Target, the Fru-family PTS system IIA component from Calditrichota (possibly one domain of the protein): MQLTDLLTEKHILIPLKCKTRDECIKELIGAIEKEGLIADPAKAFEAILEREKLMTTGVGNGIAIPHCKHSSCPNFAVAMGVHPEGVDFDSIDKKKVHLVFLLVGPENNPSLHIKLLSRISRLMSNEELREQLMECSSPEEAHELLKEEESYYFELE

Starting design, a 68-residue minibinder: MKRRIRRRLRRMRRRLKRKIKNNLFDIKIIMIIMLDFEQLEKNKGVSEEELEKAMKQIEEAFDELEER

Computed backbone of the complex, before any changes:
Amino acid sequence: MQLTDLLTEKHILIPLKCKTRDECIKELIGAIEKEGLIADPAKAFEAILEREKLMTTGVGNGIAIPHCKHSSCPNFAVAMGVHPEGVDFDSIDKKKVHLVFLLVGPENNPSLHIKLLSRISRLMSNEELREQLMECSSPEEAHELLKEEESYYFELE
Amino acid sequence: MKRRIRRRLRRMRRRLKRKIKNNLFDIKIIMIIMLDFEQLEKNKGVSEEELEKAMKQIEEAFDELEER
Repeated sequence: MQLTDLLTEKHILIPLKCKTRDECIKELIGAIEKEGLIADPAKAFEAILEREKLMTTGVGNGIAIPHCKHSSCPNFAVAMGVHPEGVDFDSIDKKKVHLVFLLVGPENNPSLHIKLLSRISRLMSNEELREQLMECSSPEEAHELLKEEESYYFELE
Repeated sequence: MKRRIRRRLRRMRRRLKRKIKNNLFDIKIIMIIMLDFEQLEKNKGVSEEELEKAMKQIEEAFDELEER
């Protein structure tokens, strides 16, 4: 299963309209909710905030990966958004976050959670890709960039 | 079974500490994944088989990081 199979054009928000971390998480949950993939969006939001309290997912390079494992999220789903001006996620490098990925899914498959988080991280370690995503004018453009990069570094078998 | 997993986690933390100066972004991702795994390991709702599969994924991610 590829990351870009879950992170569809409908789950990509350009631009994010949020002003705060919590608003950005809600905005991204909304994109997944519209596809019927979250059983209880309020509980998913609470779970994500509880996870953020343990350790920020603002991991540096303008990236944050808010996520949760919760029974209200019986299906794996990924969303992302581009925030041109940046939002405060209390990142480890003290910089604002411009690219936010949301990952939700069930508690009973932690290996897939890890695989998806690692895949996002690997893709986002590419500075050129981050810069290209910041310049995208549409979700379709961003999806194609991510799909091409994922297929280039990771092969399906 | 869980004692073996905790020993592997401790070894991973020592490897991570030695790498922290090289790439904070990738190291932070591994730290996030390890924290998430530790929370799951405390919950009894996940089978030992799934915990082992998850631990192998963490080890593979860190091995890949070391090769870069």

The site combines two helical stretches of the target, one bearing Arg51 and Leu54 and the other running from Pro110 to Ser125, with nearby loops and the strand residues His67 and Lys69. Nonpolar side chains such as Met55, Val59, Pro110 and Ile114 lie among several basic ones. The binder meets this surface mainly through its second and third helices. All structures and binding effects described here are computed, and none has been measured.

## Step 1: K28Q

Lys28, in the binder's second helix, rests against the target's Met55, Val59 and Ile92. With glutamine in its place, the predicted verdict is beneficial, and this variant becomes the working design. Gln28 keeps Val59 and Ile92 but lets go of Met55. A neutral amide probably sits more comfortably than a charged amine beside these nonpolar residues.

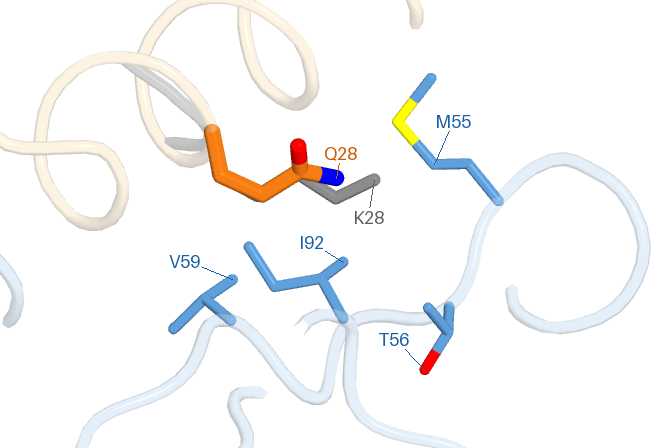
K28Q, with the old side chain in gray, the new one in orange, and target residues Met55, Thr56, Val59 and Ile92 in blue. Throughout, dashed lines are the polar contacts of just the one model drawn; the text counts only contacts that most of the models share.

## Step 2: Q39E

Further along that helix, Gln39 leans on the target's Leu54. Should it become glutamate, recognition of the target is predicted to continue much as before, so Gln39 stays. Glu39 makes the same contact, which plausibly depends on the carbon stem the two side chains share.

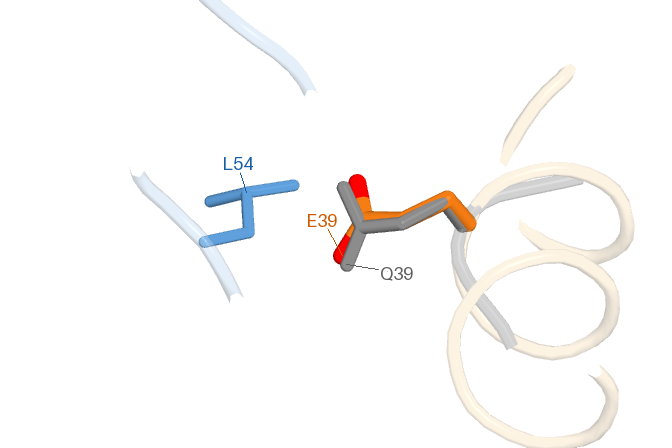
Q39E beside the target's Leu54.

## Step 3: E64N

Glu64, in the binder's third helix, touches the target's Arg122 and forms a salt bridge with it. With asparagine there, the modelled grip neither tightens nor loosens appreciably, and the edit is dropped. Asn64 only grazes Arg122, while the binder's Gln28 gains a hydrogen bond to the backbone of target Thr56. Either the salt bridge is worth little or the new bond offsets its loss.

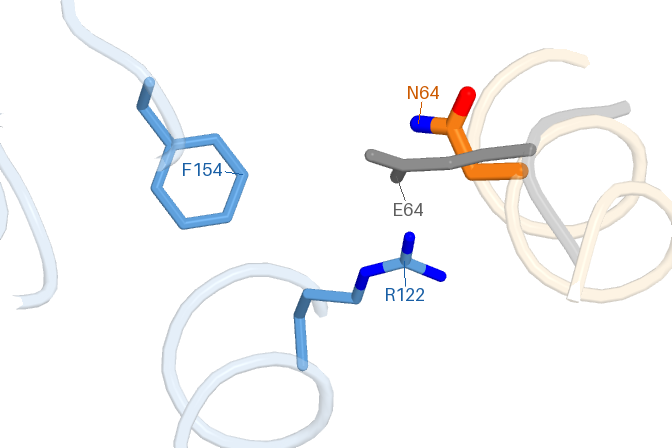
E64N with the target's Arg122 and Phe154.

## Step 4: R8L

Arg8 lies in the binder's first helix and has no lasting contact with the target. Leucine there brings a predicted gain in affinity and joins the working design.

Leu8 makes no lasting contact either, but the interface shifts. Binder residues Gln28 and Asn43 gain hydrogen bonds to the backbones of target Thr56 and Glu107, respectively, and binder Glu50 meets Asn109. The binder's Ile33, Asp36 and Gln39 stop packing against Leu117, Arg51 and Leu54, respectively. These trades do not clearly explain the gain. Removing a charge from the very basic first helix may steady the binder's fold.

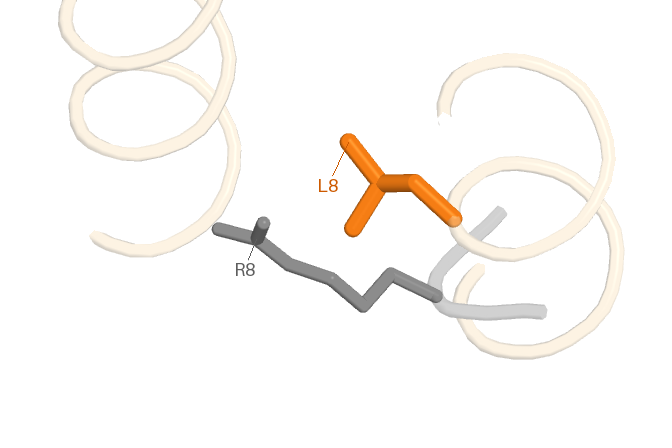
R8L, with no target residue near enough to be drawn.

## Step 5: E50F

Glu50, in the third helix, lies against the target's Asn109 and Pro110 and hydrogen-bonds to both the side chain and backbone of Ser111. Phenylalanine is predicted to be severely detrimental, and Glu50 is retained. The variant cannot be placed reliably on the target, so its contacts are unknown. A carboxylate suits the exposed hydrogen-bond donors at the start of a helix, whereas a phenyl ring cannot make those bonds and may crowd the spot.

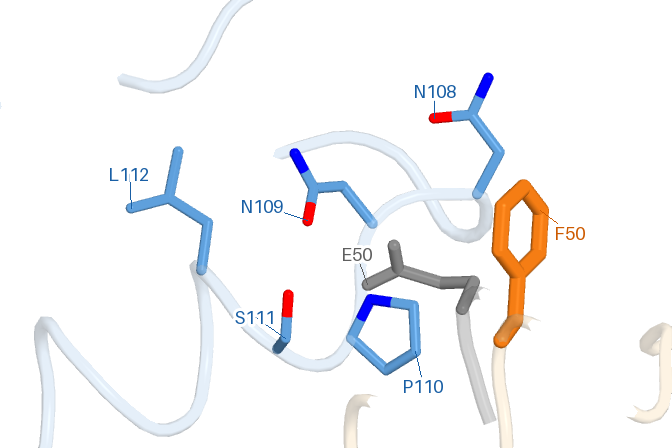
E50F with target residues Asn108 through Leu112.

## Step 6: L40F

Leu40, in the second helix, touches only the target's Pro110. Should it become phenylalanine, recognition is expected to improve, and the edit is carried forward.

Phe40 reaches Lys69, Glu107, Asn109 and His113 as well as Pro110. The binder's Asp36 gains a salt bridge to Lys69 and both packs against and hydrogen-bonds to His113. Binder Glu50 gives up Asn109 and its bond to the Ser111 backbone. The broad ring likely fills space that leucine leaves open and may help seat Asp36 among its polar partners.

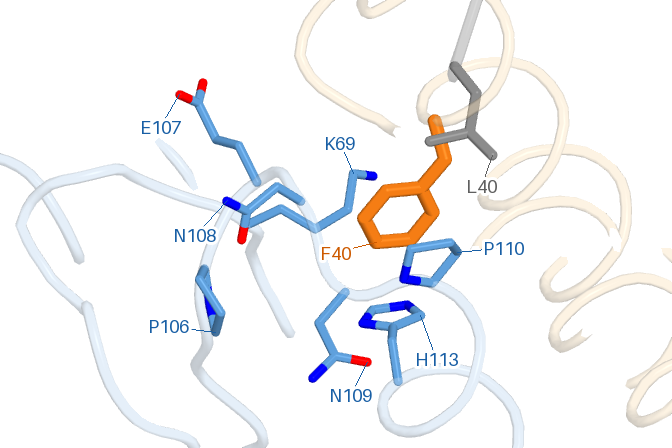
L40F among the target's Lys69, Glu107, Asn109, Pro110 and His113.

## Step 7: E50R

In the working design, Glu50 now touches the target's Pro110 and hydrogen-bonds to Ser111. With arginine there, the modelled grip loosens, so glutamate remains. Arg50 keeps Pro110, packs against Asn108 and bonds to its side chain and backbone, but loses Ser111. Both replacements at this position are larger and lack the carboxylate, suggesting that a compact acceptor for Ser111 matters more than extra contacts nearby.

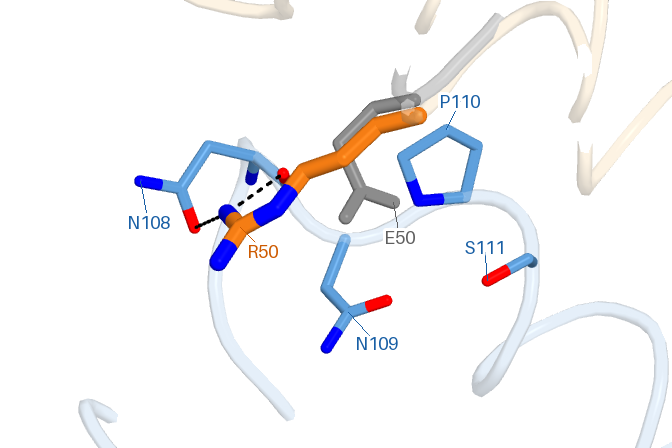
E50R with the target's Asn108, Asn109, Pro110 and Ser111.

## Step 8: E60K

Glu60, in the third helix, makes no persistent contact with the target. Reversing its charge with lysine leaves predicted affinity at parity, and the edit is set aside. Lys60 does form a salt bridge with Glu157, the target's C-terminal residue. A pair at a chain end is probably too mobile and exposed to add much.

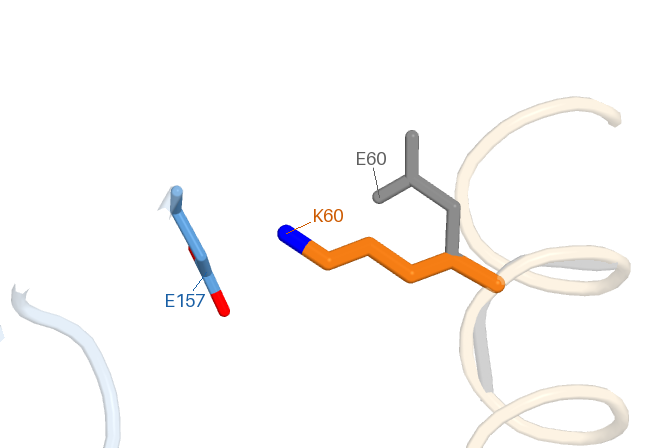
E60K with the target's Glu157.

## Step 9: V46I

Val46, in the loop between the binder's second and third helices, sits against the target's Asn108 and Pro110. Isoleucine is predicted to be inconsequential and is not adopted. Ile46 touches the same residues, and binder Glu50 regains its bond to the Ser111 backbone. The extra carbon apparently finds nothing new to cover.

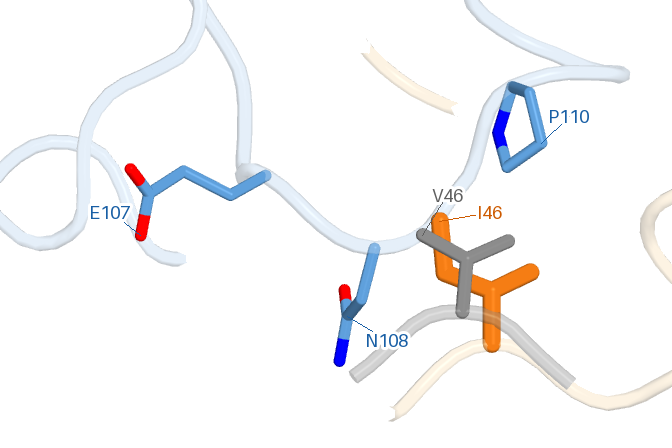
V46I near the target's Glu107, Asn108 and Pro110.

## Step 10: F25Y

Phe25, in the second helix, nestles among the target's Val59, Asn61, Ile63, Ser121, Met124 and Ser125. Should it become tyrosine, predicted recognition is essentially unaltered, so Phe25 stays. Tyr25 keeps these contacts and adds a hydrogen bond to the Ser121 backbone, while binder Glu50 recovers Asn109 and the Ser111 backbone bond. The ring likely does the work, with the hydroxyl's bond only repaying the cost of leaving water.

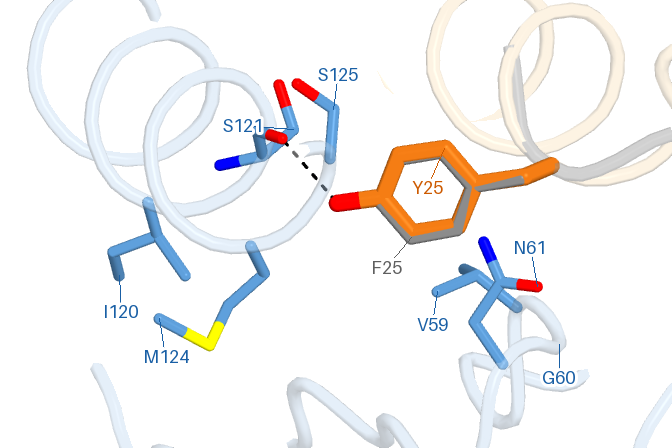
F25Y among the target's Val59, Asn61, Ser121, Met124 and Ser125.

## Step 11: M31R

The binder's Met31, also in the second helix, touches the target's Met55. With arginine, the computed grip is about as firm as before, and the working design is unchanged. Arg31 still lies against Met55, presumably with its charged tip free to reach water.

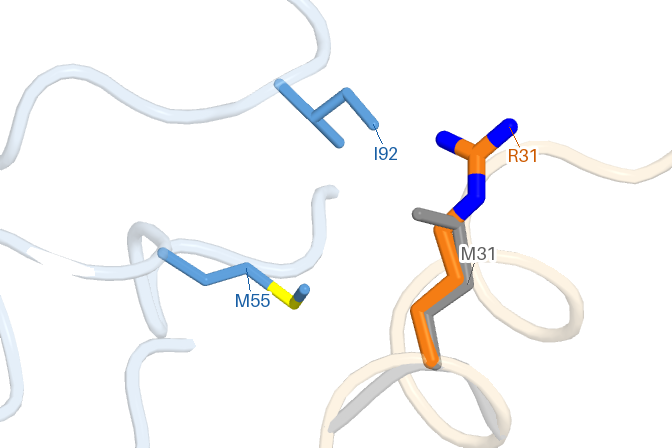
M31R with the target's Met55 and Ile92.

## Step 12: M31S

Here Met31, with its contact to target Met55, gives way to the much smaller serine. Predicted affinity is level, and methionine is kept. Ser31 also touches Met55, and binder Leu24 picks up target Asp93. Since long, short, charged and neutral side chains fare alike, this position seems to ask for little.

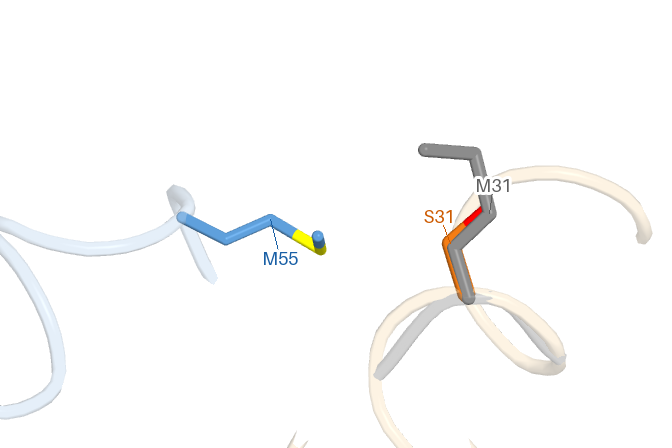
M31S beside the target's Met55.

## Step 13: I32T

Ile32, in the second helix, presses on the target's Thr57. Threonine makes little predicted difference and is not taken up. Thr32 merely brushes Arg51, Met55, Val59, His67 and Leu117, while binder Phe25 adds a contact with Gly60. The Thr57 contact appears dispensable, perhaps because threonine preserves a similar branched shape.

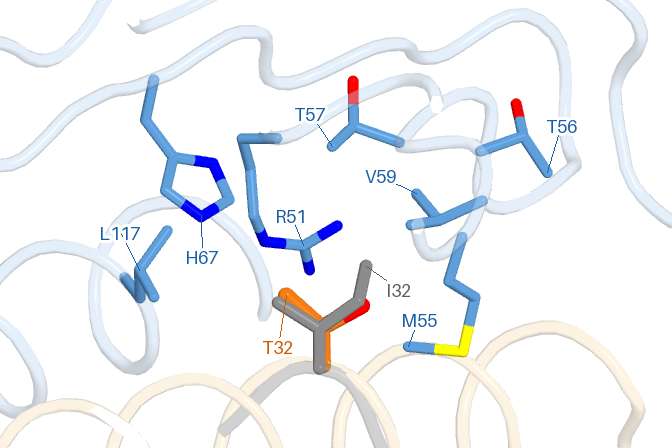
I32T with the target's Arg51, Met55, Thr57, Val59, His67 and Leu117.

## Step 14: E64I

By now Glu64 has no salt bridge and only skims the target's Phe154. Should it become isoleucine, recognition is expected to stay about the same, so the edit is left out. Ile64 rests on Arg122, and the binder's Arg68 is no longer close to that like charge. Together with the asparagine result, this suggests that position 64 contributes little.

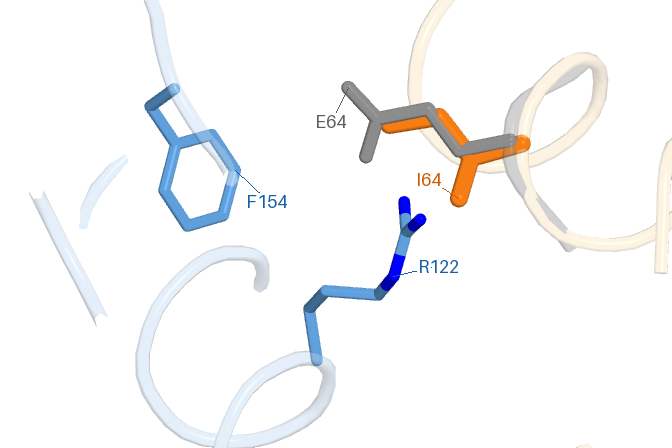
E64I with the target's Arg122 and Phe154.

## Step 15: L35Q

Leu35, in the second helix, lies against the target's Arg51 and Met55. With glutamine, the modelled grip holds steady, and leucine stays. Gln35 keeps Met55 and hydrogen-bonds to Arg51. Binder Ile32 also gains a contact with Met55 and a bond from its own backbone to Arg51. Polar bonds seem to substitute evenly for the lost packing.

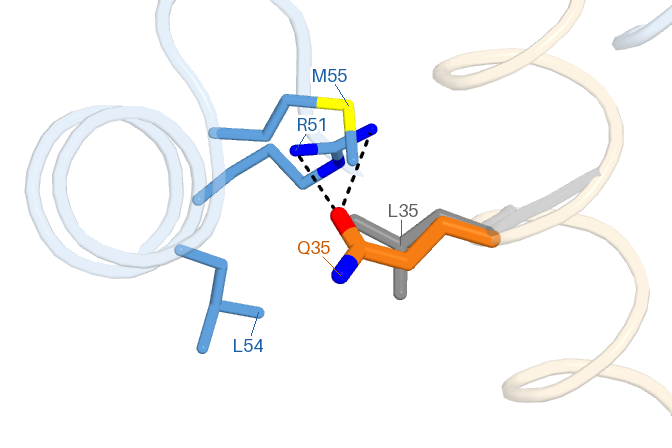
L35Q with the target's Arg51, Leu54 and Met55.

## Step 16: R68K

Arg68, the binder's C-terminal residue, hydrogen-bonds to the target's Ser125 and touches Arg122 despite their like charges. Lysine yields no clear change in predicted affinity and is not kept. Lys68 has only a glancing contact with Ser125. Losing the bond may be balanced by relief from repulsion.

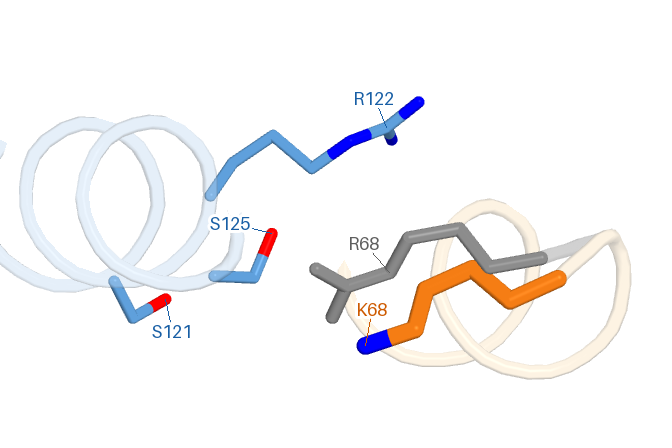
R68K near the target's Ser121, Arg122 and Ser125.

## Step 17: R68Q

Glutamine removes the charge of Arg68, which sits against target Arg122 and bonds to Ser125. The predicted effect is negligible, and arginine remains. Gln68 just grazes both residues. As neither replacement moves the prediction, this end of the binder probably carries little of the interface.

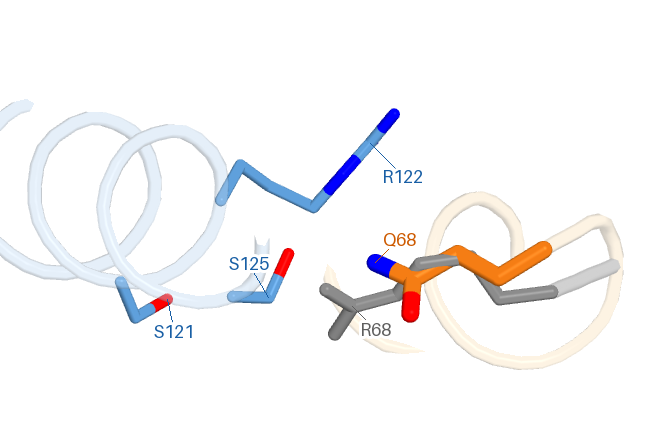
R68Q near the target's Ser121, Arg122 and Ser125.

## The resulting design

The best design combines K28Q, R8L and L40F. It is predicted to bind far better than the starting design, and its interface is modelled with confidence.

Final sequence: MKRRIRRLLRRMRRRLKRKIKNNLFDIQIIMIIMLDFEQFEKNKGVSEEELEKAMKQIEEAFDELEER

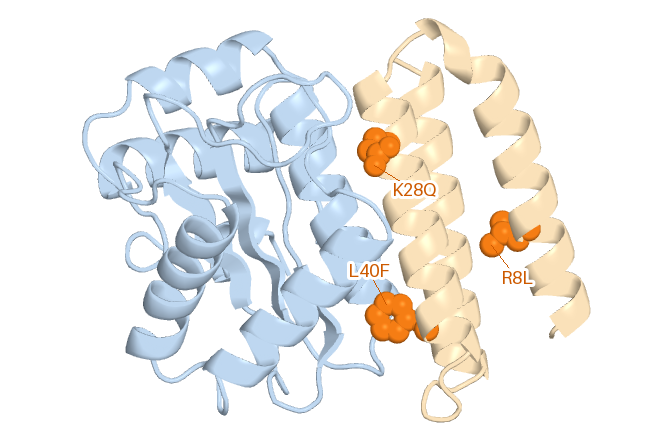
The whole final complex, with the target in pale blue, the binder in pale orange and the side chains that differ from the start as orange spheres.

## What the target wants

The predictions favor a binder that engages the start of the target's Pro110 helix from two positions. An aromatic ring at binder position 40 fits between Lys69, Pro110 and His113, and glutamate at 50 hydrogen-bonds to Ser111. Avoid phenylalanine or arginine at 50. Neutral glutamine is preferred to lysine at 28, beside target Val59 and Ile92, and leucine to arginine at 8, away from the interface.

Binder position 25 takes either phenylalanine or tyrosine against target Val59, Ile63 and Met124. The binder's Asp36 pairs with Arg51 and Lys69 and bonds to His67 and His113, its Ile29 covers Val59, and its Ile33, Phe37 and Ile58 surround Ile114. An acid at 36 and nonpolar side chains at the other four look worth keeping, though that rests on contacts alone because none was edited.

Binder positions 31, 32, 35, 39, 46, 60, 64 and 68 tolerate the replacements tried without predicted benefit. An added salt bridge or hydrogen bond is not enough reason to expect tighter binding, least of all when it displaces the bond to the target's Ser111.